# Nanobody variants against a bacterial DUF7336 domain-containing protein

Target: MKYVYLLQHSYEYEYKGEIFDEIKIIGVFATKENAEKVIDKYNSLPGFKDHPLECFHIDKFEVDNISSWDEGFLKWEDAY

Starting nanobody, numbered sequentially: EVQLVESGGGLVQAGGSLRLSCVASGIPIIYSRVAWYRQPPGNERDWVATIRALKPTYADSVKGRFTVSRDNAKNTLYLQMNSLEPEDTATYYCWDSLEDIWGQGTLVTVSS

The two are predicted to dock like this:
Amino acid sequence: MKYVYLLQHSYEYEYKGEIFDEIKIIGVFATKENAEKVIDKYNSLPGFKDHPLECFHIDKFEVDNISSWDEGFLKWEDAY
Amino acid sequence: EVQLVESGGGLVQAGGSLRLSCVASGIPIIYSRVAWYRQPPGNERDWVATIRALKPTYADSVKGRFTVSRDNAKNTLYLQMNSLEPEDTATYYCWDSLEDIWGQGTLVTVSS
């Protein structure tokens, strides 16, 4: 099985009473360790250094694999 | 060795509270999507709560009653369960998405 690791930085913010997500895709890596090394570098950069380390997150994906939504999706009113 | 170990389960009266812990060893969980699942007796394993970055999400059946949190210094995932109901009776498991590993589970029994 081949896997890749997606590194992102995310946080929520409020604007005029609504919650929004600020999401940055930093890169895709062959190993978790390579993604973690990038976190060490990025955590010193403007913006990134002003947020908790937990805002960095790594997600693992199997290459060439459909992981969900393989039968479509329901409208939200149908999911009640 | 990489492993997750749940604890804190037990027998509790309806309306009561429990706090579950999942200690990760061999891996940091700070950057991972980590989650709680539960398996009621004789049923499939159901998603309960996830924390990713600083954002918790919950199944509708537990929203407002359960709180997921993470202590990165202790490399531990928590589930605070309040207002417990007999329907919450299950074996509770933690899961780490990066290693795709499960703990052994901890049994929660809620009596009426």

All structures and binding outcomes here were computed, and no experimental affinity measurement supports them.

## Trial 1: R52Y/L98F

With R52Y/L98F, the binder was predicted to bind far less avidly than the starting design, the initial reference. In CDR2, R52 had hydrogen-bonded to target H57 and formed a salt bridge with D59. In CDR3, L98 had rested against target Y5, K32, I58 and D59. No reliable pose emerged, so lost charge and added aromatic bulk could not be separated as causes.

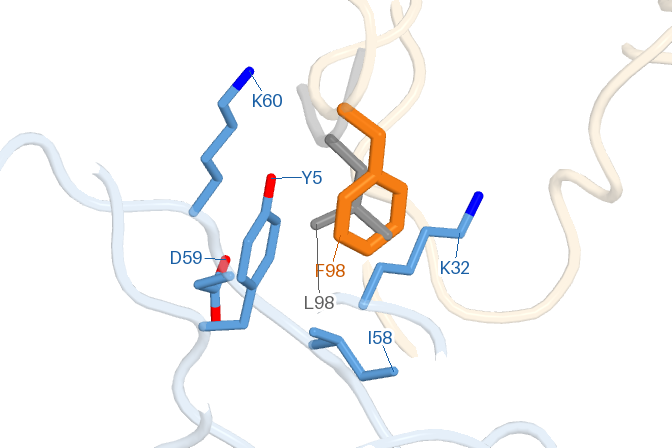
L98F near target Y5, K32, I58, D59 and K60, with the old side chain gray, the new one orange and target residues blue. The close-ups each come from a single predicted structure, whose polar contacts are dashed; the discussion ignores those that don't recur across predictions.

## Trial 2: I30V/E99D

With I30V/E99D, the modelled complex was about as stable as before, and the reference was retained. In CDR1, the shorter valine still touched target E54 but no longer L53. In CDR3, aspartate preserved the salt bridge to target K32. Both positions apparently tolerated shortening with unchanged chemistry.

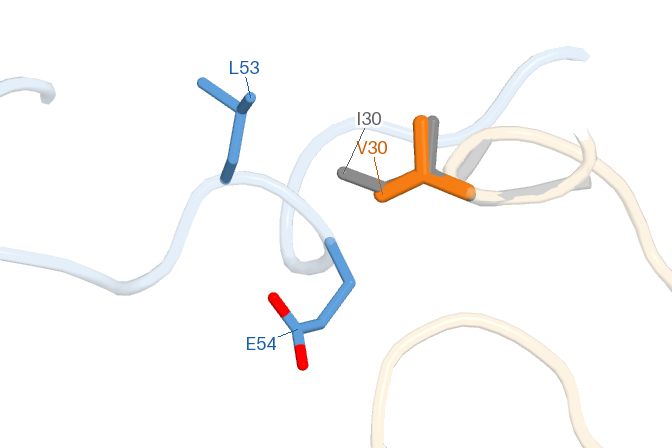
I30V beside target L53 and E54.

## Trial 3: R52T/A53I

R52T/A53I produced much looser predicted binding than the reference and was discarded. Binder R52 and A53 had both lain against H57 on a target strand. Threonine may have been too short to replace arginine's polar contacts, or isoleucine too bulky, but no dependable pose was available to tell.

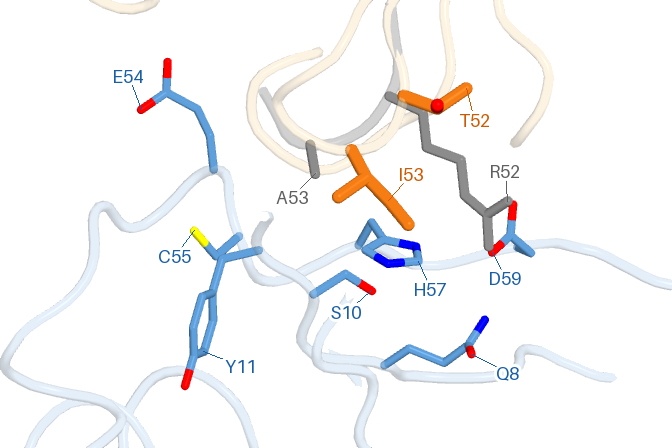
R52T/A53I overlaid on the earlier pose, near target E54, C55, H57 and D59.

## Trial 4: I30L/L98Y

The binder bearing I30L/L98Y fell far below the reference in the predictions and was dropped. It could not be placed with confidence. Leucine changed the branching next to target L53 and E54, while tyrosine, like phenylalanine earlier, may have crowded the space by target Y5 and I58.

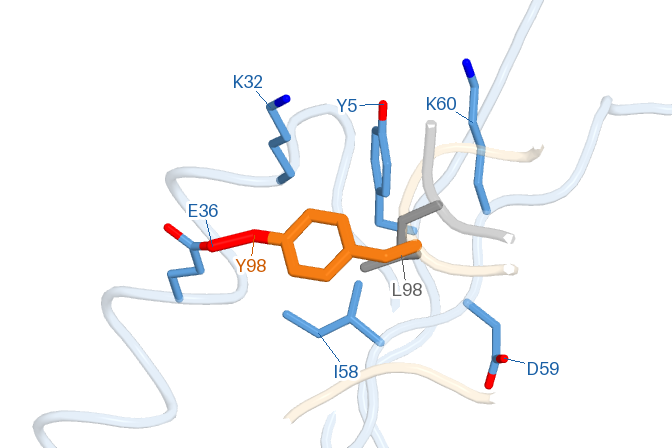
L98Y among target Y5, K32, E36, I58, D59 and K60.

## Trial 5: I30G/E99Q

With I30G/E99Q, the binder was expected to bind much less avidly, so the reference stood. Glycine removed the side chain that had met target L53 and E54, and glutamine removed the charge paired with target K32. Either loss could have contributed, and no convincing pose was found.

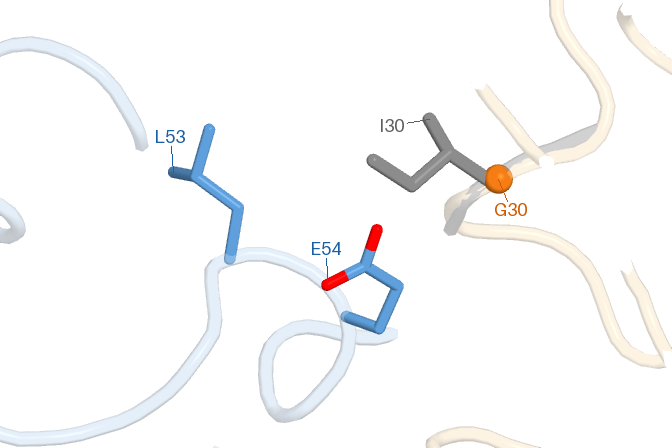
I30G beside target L53 and E54.

## Trial 6: E99D/D100E

Once the binder acquired E99D/D100E, the computed complex was more stable, and this variant became the reference. D99 kept the salt bridge to target K32. Binder D100 had made no persistent contact, whereas the longer E100 lay against target K60 and paired with its charge. That added reach was the likeliest source of the gain, although D100E was not tested alone.

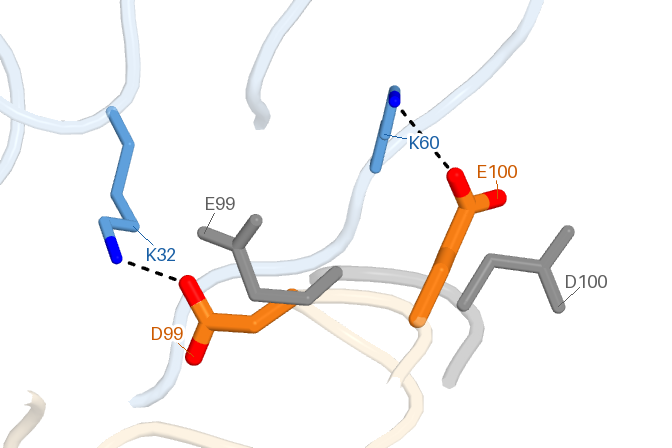
E99D/D100E with target K32 and K60.

## Trial 7: I30H/R52F

I30H/R52F gave looser predicted binding than the reference and was not kept. H30 touched target L53 but lost E54. F52 lay against target H57 and D59, but its ring could supply neither arginine's hydrogen bond nor its salt bridge. Binder A53 gained contact with target H57, while binder Y31 exchanged target L53 and F56 for a hydrogen bond to E36. These new contacts apparently did not offset the losses.

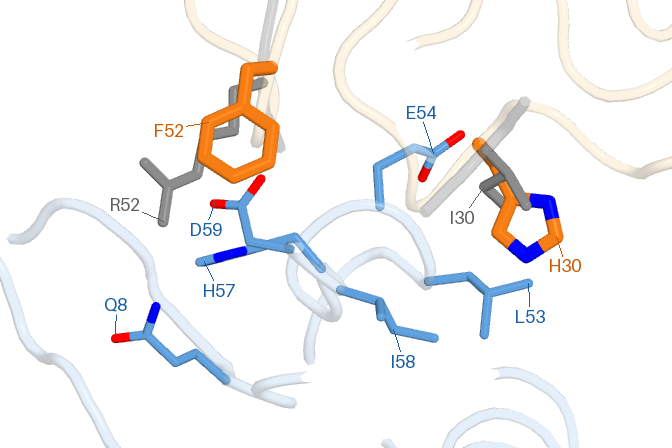
I30H/R52F near target L53, E54, H57 and D59.

## Trial 8: I30P/L98K

The binder bearing I30P/L98K underperformed the reference by a wide predicted margin and was set aside. No trustworthy pose was obtained. Proline could have distorted CDR1 beside target L53, while lysine put a positive charge where leucine had met target Y5, I58 and the positively charged K32.

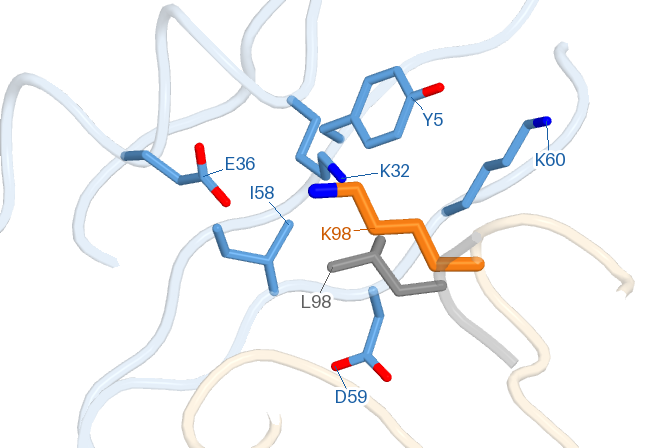
L98K overlaid on the earlier pose, near target Y5, K32 and I58.

## Trial 9: L54R

With L54R, the binder was predicted to bind much as before, and the reference was unchanged. This CDR2 arginine preserved leucine's contacts with target P52 and E54, reached C55 and formed a salt bridge with E54. The new pairing brought no clear benefit, perhaps because the cost of shedding water offset the attraction.

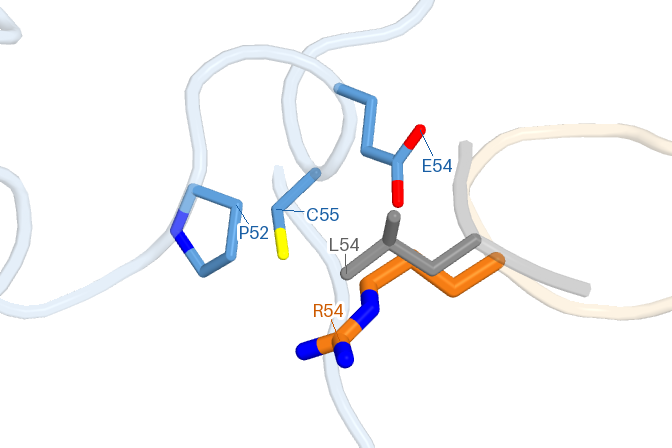
L54R with target P52, E54 and C55.

## Trial 10: A53G

A53G left the modelled complex about as stable as the reference and was not adopted. Alanine had only grazed target E54, C55 and H57. Glycine still grazed E54 and H57, while binder L54 picked up target C55. The methyl group thus appeared dispensable.

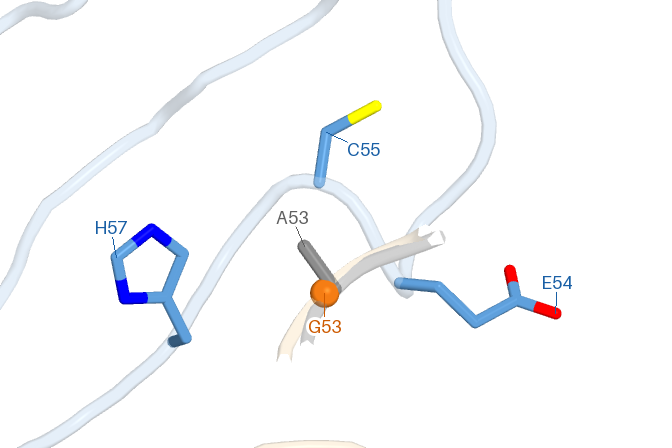
A53G near target E54, C55 and H57.

## Trial 11: Y31F/D99F

Y31F/D99F produced looser computed binding, and the reference was kept. In CDR1, F31 retained tyrosine's packing against target I39, L53, F56 and I58, along with the backbone hydrogen bond to I58. F99 touched target K32 but could not form a salt bridge, and binder A53 gained target C55. The contacts pointed to the lost charge, without excluding a role for the tyrosine hydroxyl.

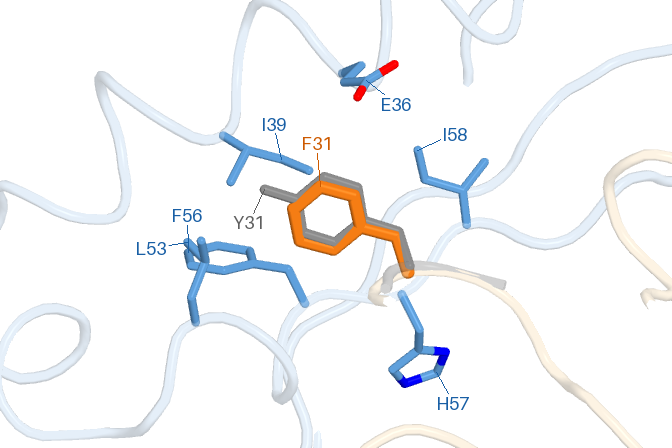
Y31F among target I39, L53, F56 and I58.

## Trial 12: I30K/A53I

The binder bearing I30K/A53I did far worse than the reference in the predictions and was abandoned. Lysine replaced a hydrophobic contact with target L53, and isoleucine again added bulk near target H57. Neither variant containing A53I yielded a reliable pose, which suggested crowding, though each carried another replacement.

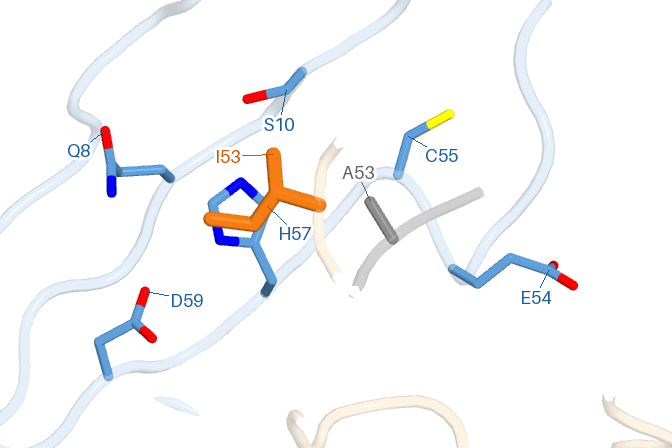
A53I overlaid on the earlier pose, near target E54, C55 and H57.

## Trial 13: L54R/S97G

With L54R/S97G, the binder was predicted to bind more avidly and became the reference. R54 again touched target P52 and C55 and paired with E54. Binder A53 gained target C55, and binder L98 gained D59. Neither serine nor glycine at CDR3 position 97 held a lasting target contact. Because L54R alone had been neutral, the gain seemed to require S97G, which may have let the loop settle differently.

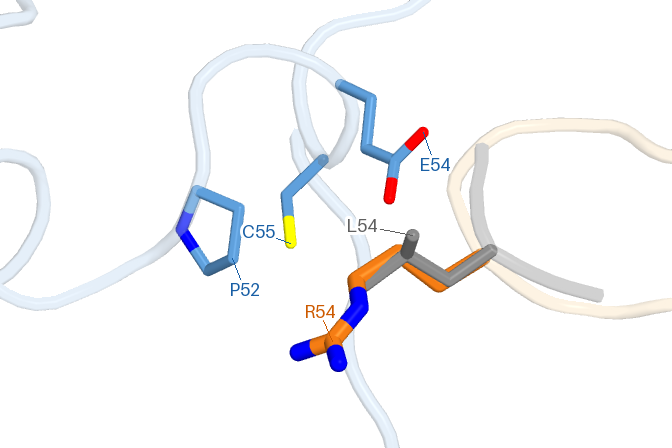
L54R beside target P52, E54 and C55.

## Trial 14: P28Y

With P28Y, the modelled complex was less stable, so proline was retained. This CDR1 residue had only brushed target E36. Tyrosine made no sustained contact, and binder A53 lost target C55. Such small changes explained little, and proline may instead have served to shape the loop.

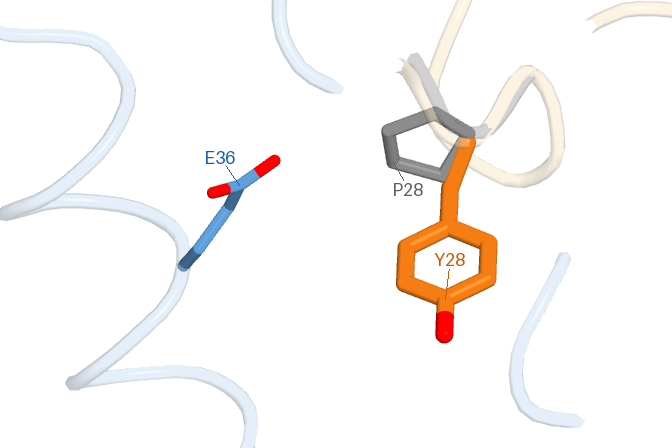
P28Y near target E36.

## Trial 15: L98V/D99S

L98V/D99S gave much looser predicted binding than the reference and was rejected. V98 kept target Y5, K32 and I58 but lost D59, and S99 gave up the salt bridge to K32. Binder framework R70 lost its pairing with target E54, and binder A53 lost C55, although binder R52 regained a hydrogen bond to target H57. Shorter, uncharged side chains probably anchored CDR3 less well.

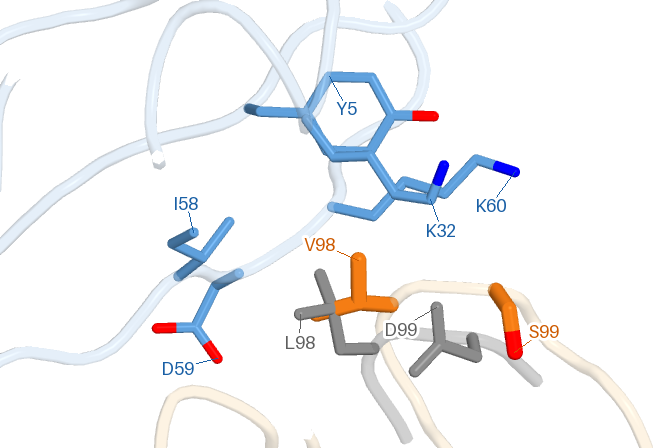
L98V/D99S with target Y5, K32, I58, D59 and K60.

## Trial 16: R52Q

The binder bearing R52Q outperformed the reference in the predictions and replaced it. Arginine had lain against target H57 and formed a salt bridge with D59. Glutamine kept the packing and hydrogen-bonded to both residues, although binder A53 lost target C55. A well-placed polar group apparently mattered more here than a positive charge.

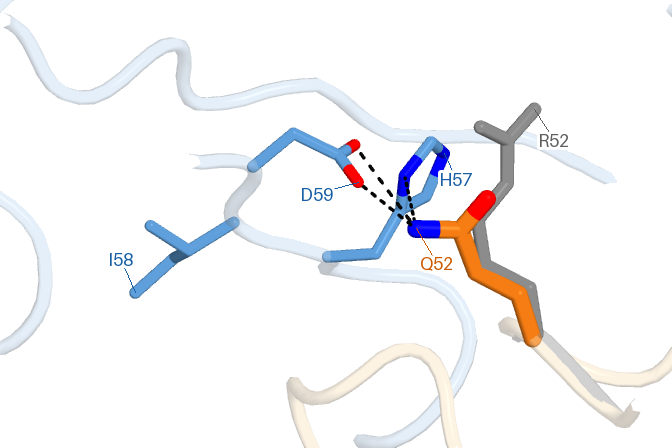
R52Q with target H57, I58 and D59.

## Trial 17: Q52R/D99R

With Q52R/D99R, the binder was expected to bind far less avidly, and the reference stood. No credible pose remained. Q52R removed the amide that had bonded to target H57 and D59, but merely restored the previous reference, which had docked well. The lost pose therefore implicated D99R, presumably through repulsion from target K32.

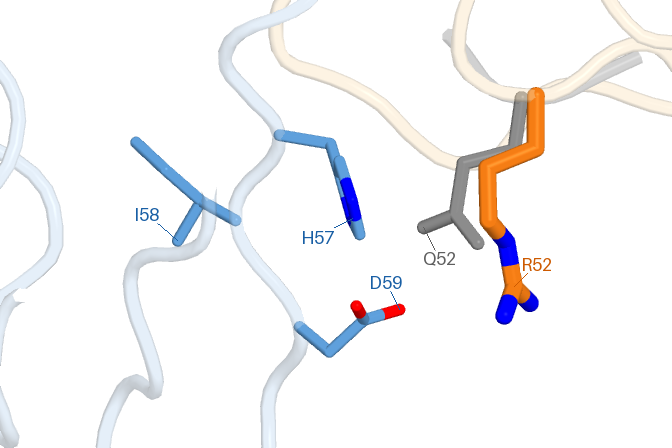
Q52R overlaid on the earlier pose, near target H57, I58 and D59.

## Final design

The best design came from trial 16 and carried R52Q/L54R/S97G/E99D/D100E. It was predicted to bind far better than the starting nanobody, with a confidently modelled interface.

Final sequence: EVQLVESGGGLVQAGGSLRLSCVASGIPIIYSRVAWYRQPPGNERDWVATIQARKPTYADSVKGRFTVSRDNAKNTLYLQMNSLEPEDTATYYCWDGLDEIWGQGTLVTVSS

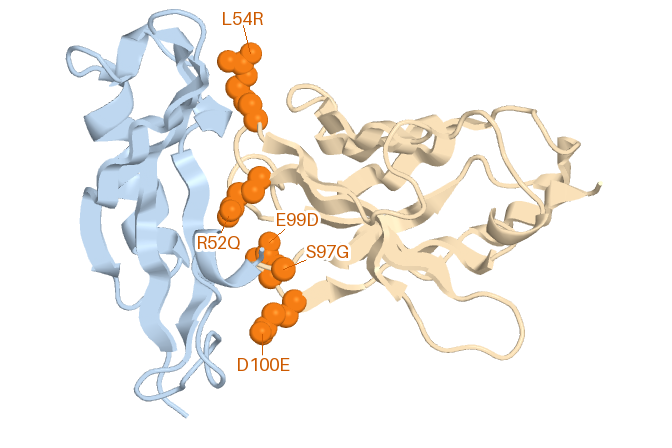
The final complex, with the target pale blue, the binder pale orange and side chains differing from the start as orange spheres.

## What the predictions favored

The predictions favored hydrophobic anchors surrounded by matched polar groups. Binder Y31 placed an aromatic ring against target I39, F56 and I58 and bonded to the I58 backbone. Binder L98 met target Y5, K32, I58 and D59, and a branched aliphatic residue, isoleucine or valine, suited binder position 30 beside target E54.

In CDR3, acidic residues at 99 and 100 matched target K32 and K60, with glycine preceding them at 97. In CDR2, the preference was for glutamine at 52, facing target H57 and D59, and a small residue at 53. Binder R54 paired with target E54, though it brought no gain alone. Among positions never varied, binder R33 paired with target D59, K55 with E12 and D21, and framework R70 and N72 engaged E54.

The clearest things to avoid in the binder were a positive charge at 99 and tyrosine in place of P28. Neutral residues at 99, aromatics or threonine at 52, isoleucine at 53, and the other replacements tried at 30 and 98 were also disfavored, but only in paired replacements, so their individual effects remained uncertain.